The target is an SH2 domain-containing protein from Testudines.

Target sequence: SRLPSAPQDPGMQDQAWYAGSCDRHLADSPPLPQDSAFMVRQSSGQGWNQPFTLAVLYKGHVYNIPIRYVESSRQYALGKDGKSREERFDSVAGIIQHYREHPLVLIEGSSASRAHTCLLFPVKP

Starting minibinder sequence: QLLPSSKLSEPERIKQMKKNMKRWREYYKKYGDEAKEVYIAYLKHKLRVKFKKYPKVRKLIEKELKEVESE

Predicted structure:
Amino acid sequence: SRLPSAPQDPGMQDQAWYAGSCDRHLADSPPLPQDSAFMVRQSSGQGWNQPFTLAVLYKGHVYNIPIRYVESSRQYALGKDGKSREERFDSVAGIIQHYREHPLVLIEGSSASRAHTCLLFPVKP
Amino acid sequence: QLLPSSKLSEPERIKQMKKNMKRWREYYKKYGDEAKEVYIAYLKHKLRVKFKKYPKVRKLIEKELKEVESE
Repeated sequence: SRLPSAPQDPGMQDQAWYAGSCDRHLADSPPLPQDSAFMVRQSSGQGWNQPFTLAVLYKGHVYNIPIRYVESSRQYALGKDGKSREERFDSVAGIIQHYREHPLVLIEGSSASRAHTCLLFPVKP
Repeated sequence: QLLPSSKLSEPERIKQMKKNMKRWREYYKKYGDEAKEVYIAYLKHKLRVKFKKYPKVRKLIEKELKEVESE
């Protein structure tokens, strides 16, 4: 592609939760002040099929969840590796809108431990 | 062409909220007290920041919050 200097969804820049291509300090230590605070940033070093990362704070831990782009359907999906029944969205804003109204369950590694949260407080550093 | 959520009527918002509540009830009954705490936080958040112009939606949420907190 020609010039990938902006997000693929230009409407994202105005969202109260989009940090853009924030620097390494913000990526490593996102300023999420309370449980269920969240933001979205461009991913660095992730490759073309994981363009964004959702960061959400829950019980003292920041969860960094990849937002994947599924080229075959031109849609986005939240989380690692696709499941046969994974939910797909036409935009990143669609993902955020959905999980502001529905629970978000995060699997922590292979231990089957789960984090339970919801996207409540948008942050834009 | 999709309509933004700001254009929904109060009856449509009630219908949508009831669907969300059903999904949330299935969720916390499956996952226990930690999931219930998330739902309570969600309901409190909605009362604080949403639906100020929609008194029937607010009453629906207040009723649900009372029921969930009382178990």

All structures and binding outcomes described here were computed rather than measured.

## Mutant 1

Given p.Asn20Tyr, p.Trp24Val, p.Tyr42Gly and p.Lys46Tyr, the binder was predicted to bind far worse, and no reliable complex emerged. In the starting design, Trp24 on helix 1 hydrogen-bonded to the backbone of the target's Glu101 and lay against its His102, Pro103 and Cys118. From helix 2, Tyr42 hydrogen-bonded to that glutamate and Lys46 formed a salt bridge with it, while Asn20 only grazed the site. Stripping so much from one patch probably explained the loss, though no single change could be blamed.

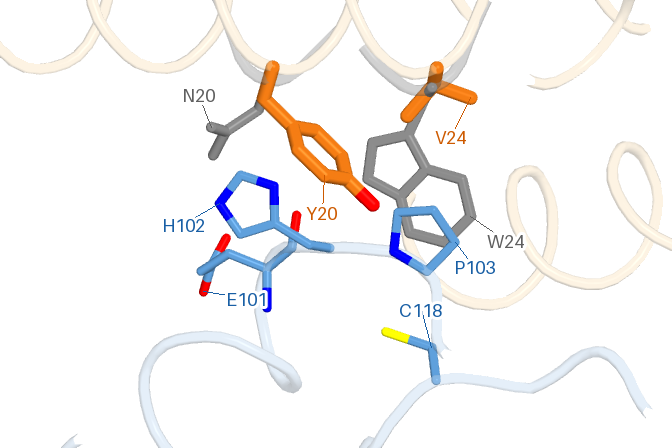
The changes p.Trp24Val and p.Asn20Tyr, laid onto the earlier pose near the target's Glu101, His102, Pro103 and Cys118, with old side chains gray, new ones orange and target residues blue. The close-ups each come from a single predicted structure, whose polar contacts are dashed; the discussion ignores those that don't recur across predictions.

## Mutant 2

The predicted grip of the p.Lys46His variant neither tightened nor loosened. Histidine replaced the salt bridge to the target's Glu101 with a hydrogen bond, and the binder's Asn20 and Lys50 added a hydrogen bond and a salt bridge to the same glutamate. Its carboxylate seemed content with different partners. The starting design was kept.

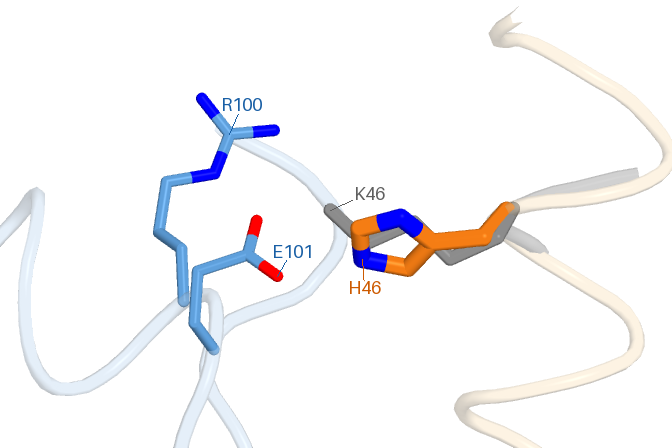
The change p.Lys46His beside the target's Arg100 and Glu101.

## Mutant 3

With p.Asn20His and p.Arg48Val, the modelled hold was essentially unchanged. His20 rested against the target's Glu101, and the binder's Lys50 again formed a salt bridge there. On helix 2, Val48 gave up the arginine's contact with the target's Phe121. Either that contact mattered little or the gains offset it. Neither change was retained.

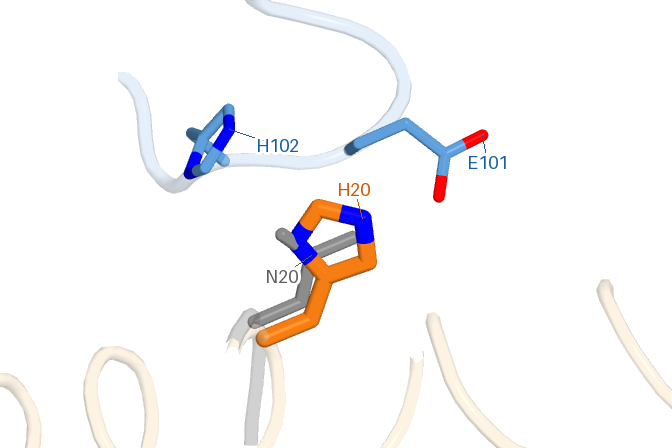
The change p.Asn20His near the target's Glu101 and His102.

## Mutant 4

Given p.His45Asn, the binder was expected to bind better. His45, on helix 2, had hydrogen-bonded to the backbone of the target's Leu120 and touched both Leu120 and Phe121. Asparagine kept only the side-on contact with Leu120, but the binder's Tyr42 now reached that leucine too. I suspect the smaller residue let the helix settle more comfortably against this target loop. This became the best design so far.

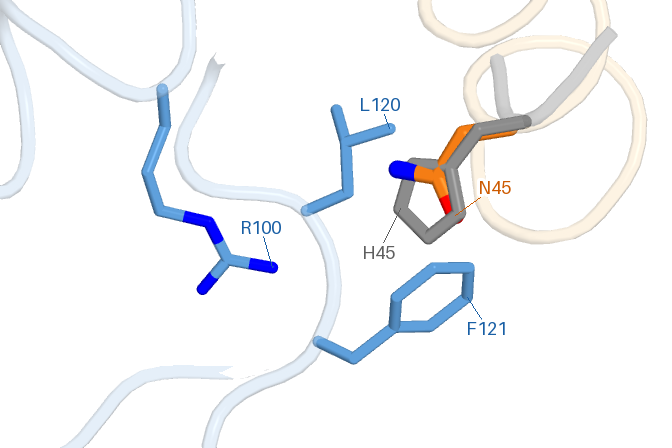
The change p.His45Asn among the target's Arg100, Leu120 and Phe121.

## Mutant 5

The computed grip of the p.Lys56Arg variant was about the same as that of mutant 4. Neither side chain at this helix 3 position made lasting contact with the target, and the swap preserved the charge. It was not carried forward.

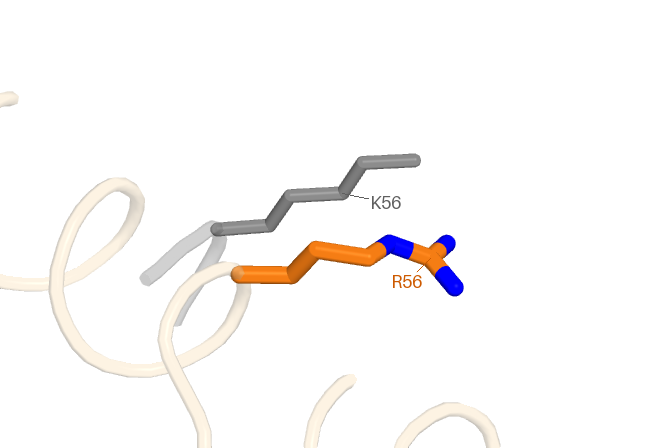
The change p.Lys56Arg, with no target residue close enough to be drawn.

## Mutant 6

With p.Glu34Arg, p.Ala35Pro, p.Tyr42Phe and p.Arg48Asn, the predicted hold loosened greatly, and the binder could not be placed with confidence. Glu34 had hydrogen-bonded to the target's Tyr58, Tyr42 to its Glu101, and Arg48 had leaned on its Phe121. The mutant reversed a charge, removed a bonding hydroxyl and put proline into helix 2 beside the target's His116. Any of these could have hurt.

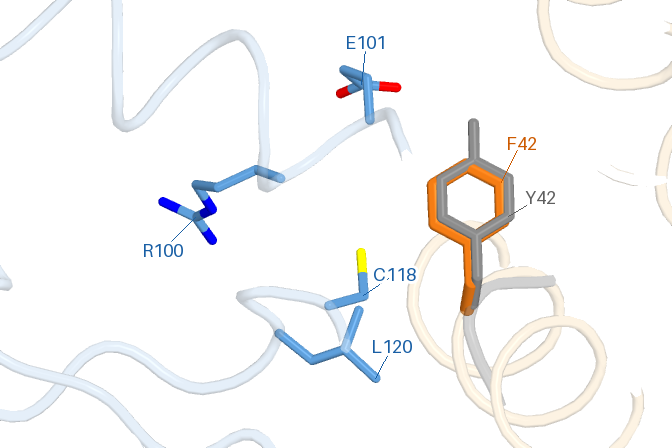
The change p.Tyr42Phe near the target's Arg100, Glu101, Cys118 and Leu120.

## Mutant 7

Given p.Asn45Trp, the binder was predicted to bind far worse. Tryptophan actually touched more of the target, adding Arg100 and Phe121 to Leu120, but the binder's Glu34 lost contact with the target's His116. Asparagine had now outperformed both histidine and tryptophan, which suggested that a bulky ring here disturbed the seating of helix 2. Asn45 stayed.

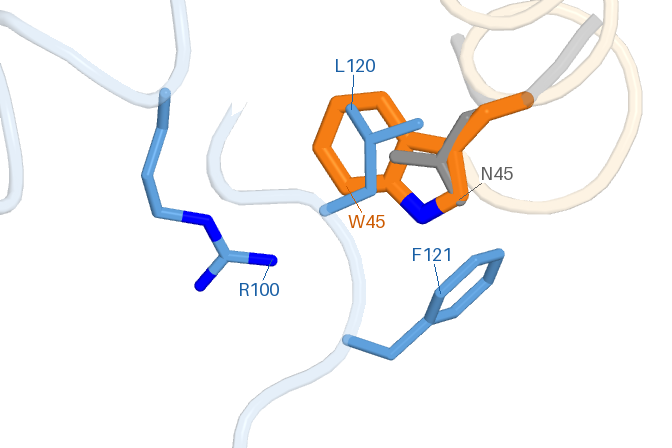
The change p.Asn45Trp among the target's Arg100, Leu120 and Phe121.

## Mutant 8

The modelled grip of the variant carrying p.Trp24Ile, p.Glu34Tyr, p.Ala41Ile and p.Tyr42Arg loosened sharply, leaving no dependable binding orientation. Trp24 and Tyr42, both hydrogen-bonded to the target's Glu101, were replaced together. Bulk was also added at Glu34, beside the target's Tyr58 and His116, and at Ala41, which had just brushed its Leu120. Losing the aromatic pair was a plausible cause, though not an isolated one.

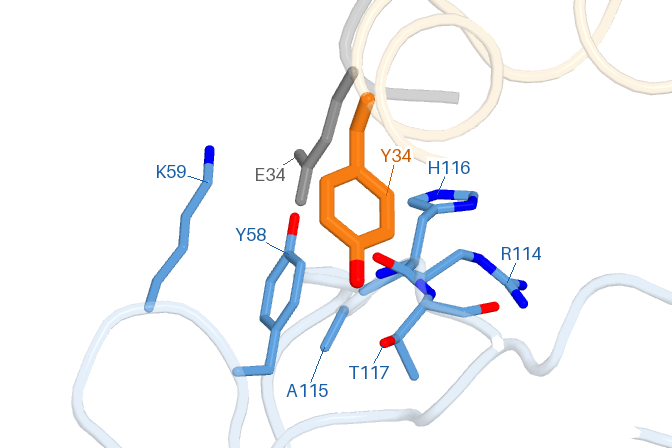
The change p.Glu34Tyr, laid onto the earlier pose near the target's Tyr58, Lys59, Arg114 and His116.

## Mutant 9

With p.Arg23Tyr and p.Glu34Asp, the predicted hold tightened. On helix 1, Arg23 had touched and hydrogen-bonded to the target's His102. Tyrosine gave up the bond but covered both His102 and Pro103, whose rings offer a good surface for an aromatic side chain. The shorter Asp34 withdrew from the target's Tyr58 and His116, while the binder's Ala35 moved against His116 and Trp24 lost some contact with the target's Glu101. The credit could not be divided, and both changes entered the best design so far.

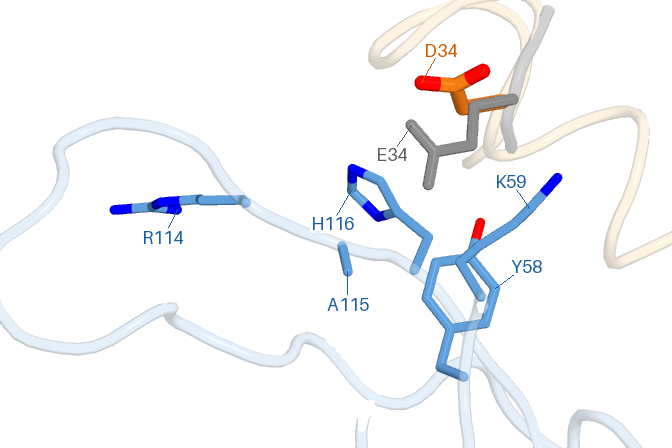
The change p.Glu34Asp near the target's Tyr58, Lys59, Arg114 and His116.

## Mutant 10

Given p.Tyr27Phe, the binder was expected to bind worse than mutant 9. The ring on helix 1 still met the target's Pro103, Val105 and His116, but without the hydroxyl it could not hydrogen-bond to His116. The binder's Ala35 and Val38 also lost contact with that histidine, so the bond may have held it in position for helix 2. Tyr27 was kept.

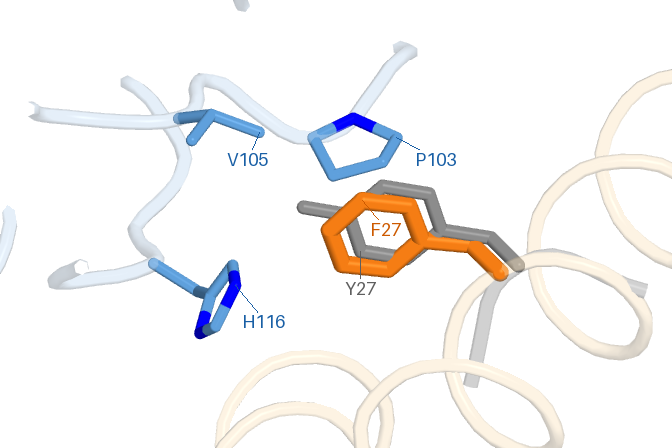
The change p.Tyr27Phe against the target's Pro103, Val105 and His116.

## Mutant 11

The computed grip of the p.Ala35Ser variant was neither tighter nor looser. Serine, only a little larger than alanine, still lay against the target's His116. The binder's Val38, Asn45 and Arg48 lost their contacts with the target's His116, Leu120 and Phe121 respectively, and the contacts did not explain why this cost nothing. Alanine stayed.

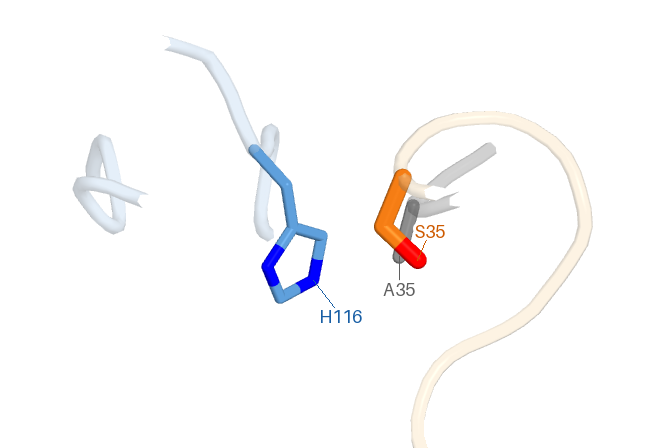
The change p.Ala35Ser beside the target's His116.

## Mutant 12

With p.Tyr27Phe and p.Ala35Gln, the predicted hold became far weaker, and no convincing complex was found. Both original residues had touched the target's His116. Removing the hydroxyl alone had done less damage, so glutamine probably added to it, perhaps by crowding a space that accepted alanine or serine.

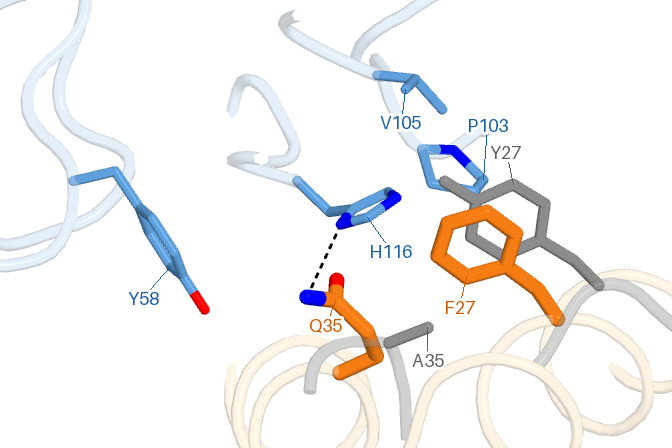
The changes p.Tyr27Phe and p.Ala35Gln near the target's Tyr58, Pro103, Val105 and His116.

## Mutant 13

Given p.Tyr42Arg, the binder was predicted to bind far worse, with its position on the target left uncertain. Tyr42 had hydrogen-bonded to the target's Glu101 while lying against that residue and Leu120. Arginine might seem a natural partner for glutamate, but charge apparently could not replace a rigid ring with a well-placed hydroxyl. This change alone could also have accounted for mutant 8.

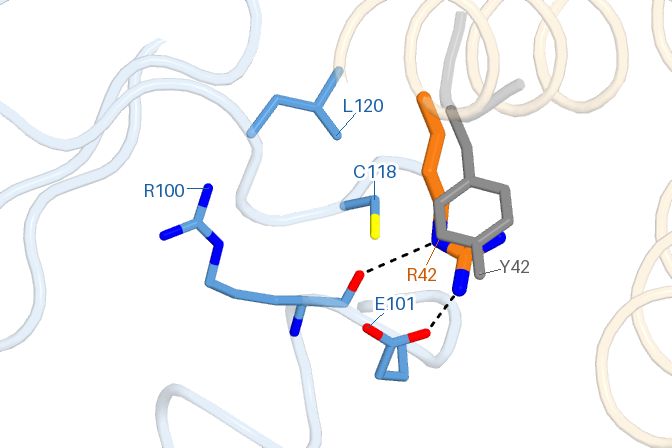
The change p.Tyr42Arg near the target's Arg100, Glu101, Cys118 and Leu120.

## Mutant 14

The modelled grip of the variant with p.Lys7Leu, p.Glu26Asp, p.Val38Ala and p.Lys46His tightened. Position 7, in a binder loop, and position 26, on helix 1, made no lasting target contact before or after. Val38 had touched the target's His116, Thr117 and Cys118, whereas alanine touched only Thr117. His46 again traded the salt bridge with the target's Glu101 for a hydrogen bond.

The binder shifted, and its Tyr42 moved from the target's Leu120 to Cys118. Since p.Lys46His had been neutral earlier, the smaller residue at 38 may have permitted a better fit, but it was never tested alone. All four changes passed into the best design so far.

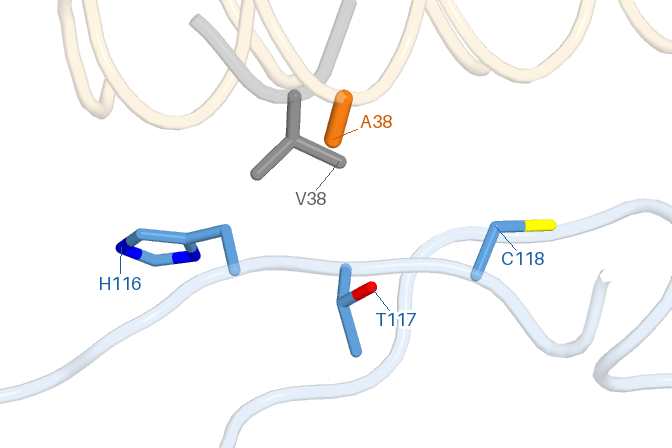
The change p.Val38Ala against the target's His116, Thr117 and Cys118.

## Mutant 15

With p.Asp34Trp, the predicted hold was far looser than in mutant 14. Aspartate had only skimmed the target's Arg114 and His116, and tryptophan only skimmed His116, so the contacts explained little. Losing a negative charge near that arginine, or accommodating a large ring at the rim, may have been costly. Asp34 stayed.

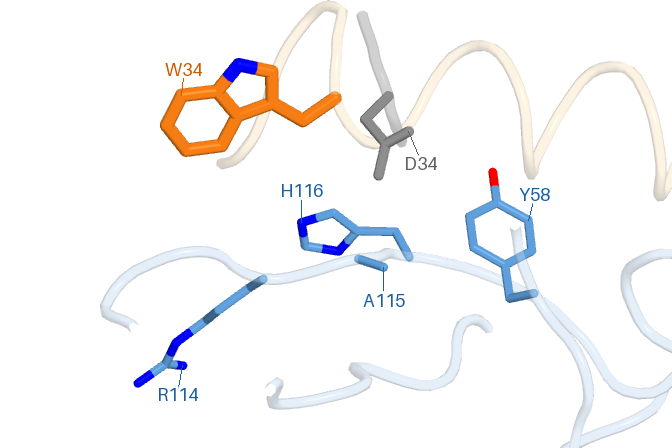
The change p.Asp34Trp near the target's Tyr58, Arg114, Ala115 and His116.

## Mutant 16

Given p.Asn20Arg, p.Trp24Ile, p.His46Gly and p.Arg48Val, the binder was expected to bind far worse, and no trustworthy arrangement emerged. Asn20, Trp24 and His46 had each hydrogen-bonded to the target's Glu101, and Arg48 had touched its Phe121. Isoleucine lacks both the ring NH and the broad face of tryptophan, and glycine tends to destabilize a helix. Every mutant lacking Trp24 had fared badly, although always in company with other changes.

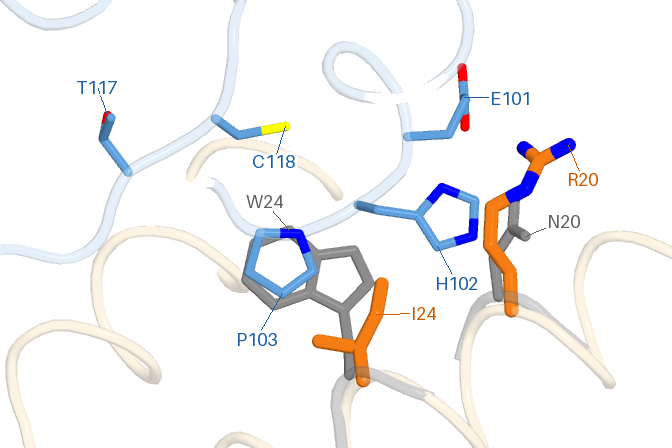
The changes p.Trp24Ile and p.Asn20Arg, laid onto the earlier pose near the target's Glu101, His102, Pro103 and Cys118.

## Mutant 17

The computed grip of the variant with p.Ala38Pro and p.Arg48Lys loosened. Pro38 touched the target's His116 as well as Thr117, but the binder's Ala35 lost His116, and Lys48 only grazed the target's Phe121. Proline cannot donate a backbone hydrogen bond and may have strained helix 2, though the lysine could have contributed. Neither was retained.

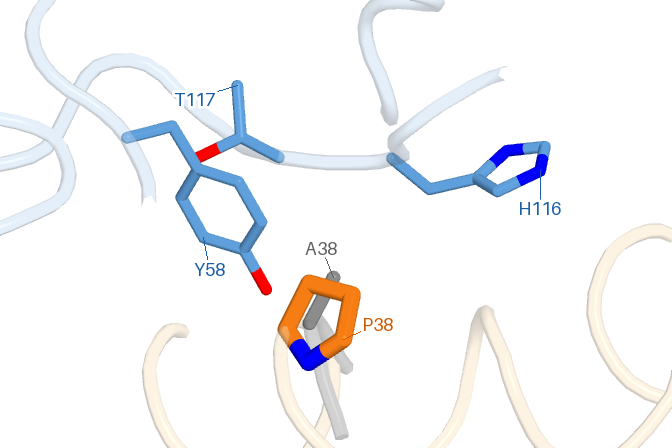
The change p.Ala38Pro near the target's Tyr58, His116 and Thr117.

## Mutant 18

With p.Asn20Arg and p.Tyr27Phe, the predicted hold weakened. Arg20 lay against the target's Glu101 without the asparagine's hydrogen bond, and Phe27 kept its contacts with the target's Pro103 and His116 but again lost the bond to the histidine. The binder's Asp34 gained a hydrogen bond to His116 and Lys50 a salt bridge to Glu101, yet these did not compensate. The result agreed with mutant 10.

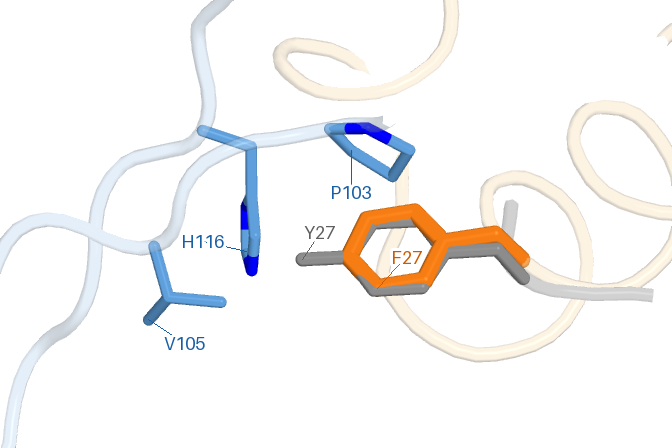
The change p.Tyr27Phe against the target's Pro103, Val105 and His116.

## Mutant 19

Given p.Leu2Ile, p.Asp34Glu, p.Ala41Ile and p.His46Trp, the binder was predicted to bind far worse. Ile2 lost a faint contact with the target's Gly94 and Gln97, Glu34 remained marginal near its Arg114 and His116, and Ile41 only brushed its Tyr58 and Leu120. Trp46 lost the hydrogen bond to the target's Glu101.

The binder shifted, its Asn20 switching to the target's Glu101 backbone and His102, and its Tyr27 reaching the target's Val105. Meanwhile its Ala38 and Arg48 left the target's Thr117 and Phe121. Added bulk may have displaced helix 2, but the changes could not be separated.

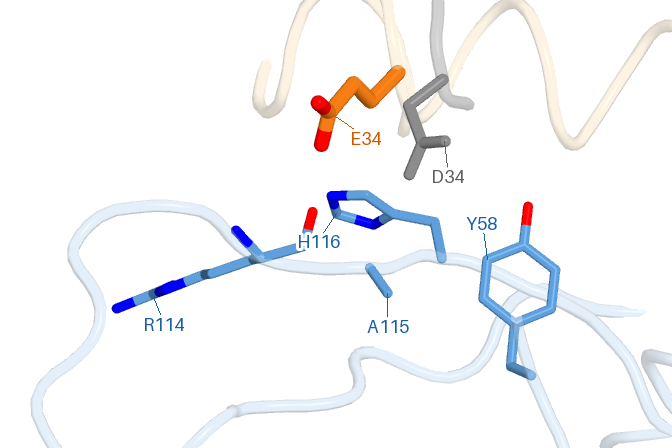
The change p.Asp34Glu near the target's Tyr58, Arg114, Ala115 and His116.

## The overall best design

Mutant 14 was the best overall, with a confidently modelled interface and far better predicted binding than the start. It carried p.Lys7Leu, p.Arg23Tyr, p.Glu26Asp, p.Glu34Asp, p.Val38Ala, p.His45Asn and p.Lys46His.

Final sequence: QLLPSSLLSEPERIKQMKKNMKYWRDYYKKYGDDAKEAYIAYLKNHLRVKFKKYPKVRKLIEKELKEVESE

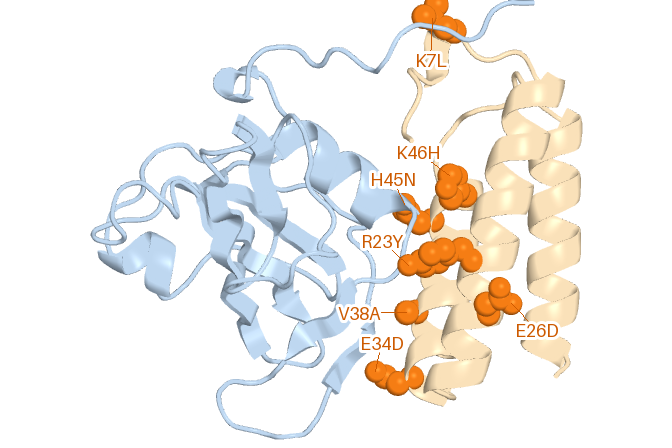
The final complex, with the target pale blue, the binder pale orange and side chains that differ from the start as orange spheres.

## What this target wants

The predictions favored aromatic side chains from helix 1, with the binder's Tyr23, Trp24, Tyr27 and Tyr31 spread over the target's His102, Pro103, Cys118 and His116. They also favored hydrogen-bond donors around the target's Glu101, supplied by the binder's Asn20, Trp24, Tyr42 and His46, with lysine serving equally well at 46. The clearest single-change evidence supported the hydroxyl of Tyr27 and tyrosine over arginine at 42.

Along helix 2, the predictions favored compact residues: alanine or serine at 35 against the target's His116, Asn45 against its Leu120 and, less certainly, Ala38 against its Thr117 and Asp34 at the rim. The binder's Glu37 formed a salt bridge with the target's Lys59 but was never varied, and its Arg48 contact with the target's Phe121 seemed less critical.

The predictions argued against tryptophan at binder positions 34 or 45 and, from combined changes only, against replacing Trp24 or putting proline or glycine into helix 2. Well-placed aromatic rings with small neighbors on helix 2 were favored over simply touching more of the target.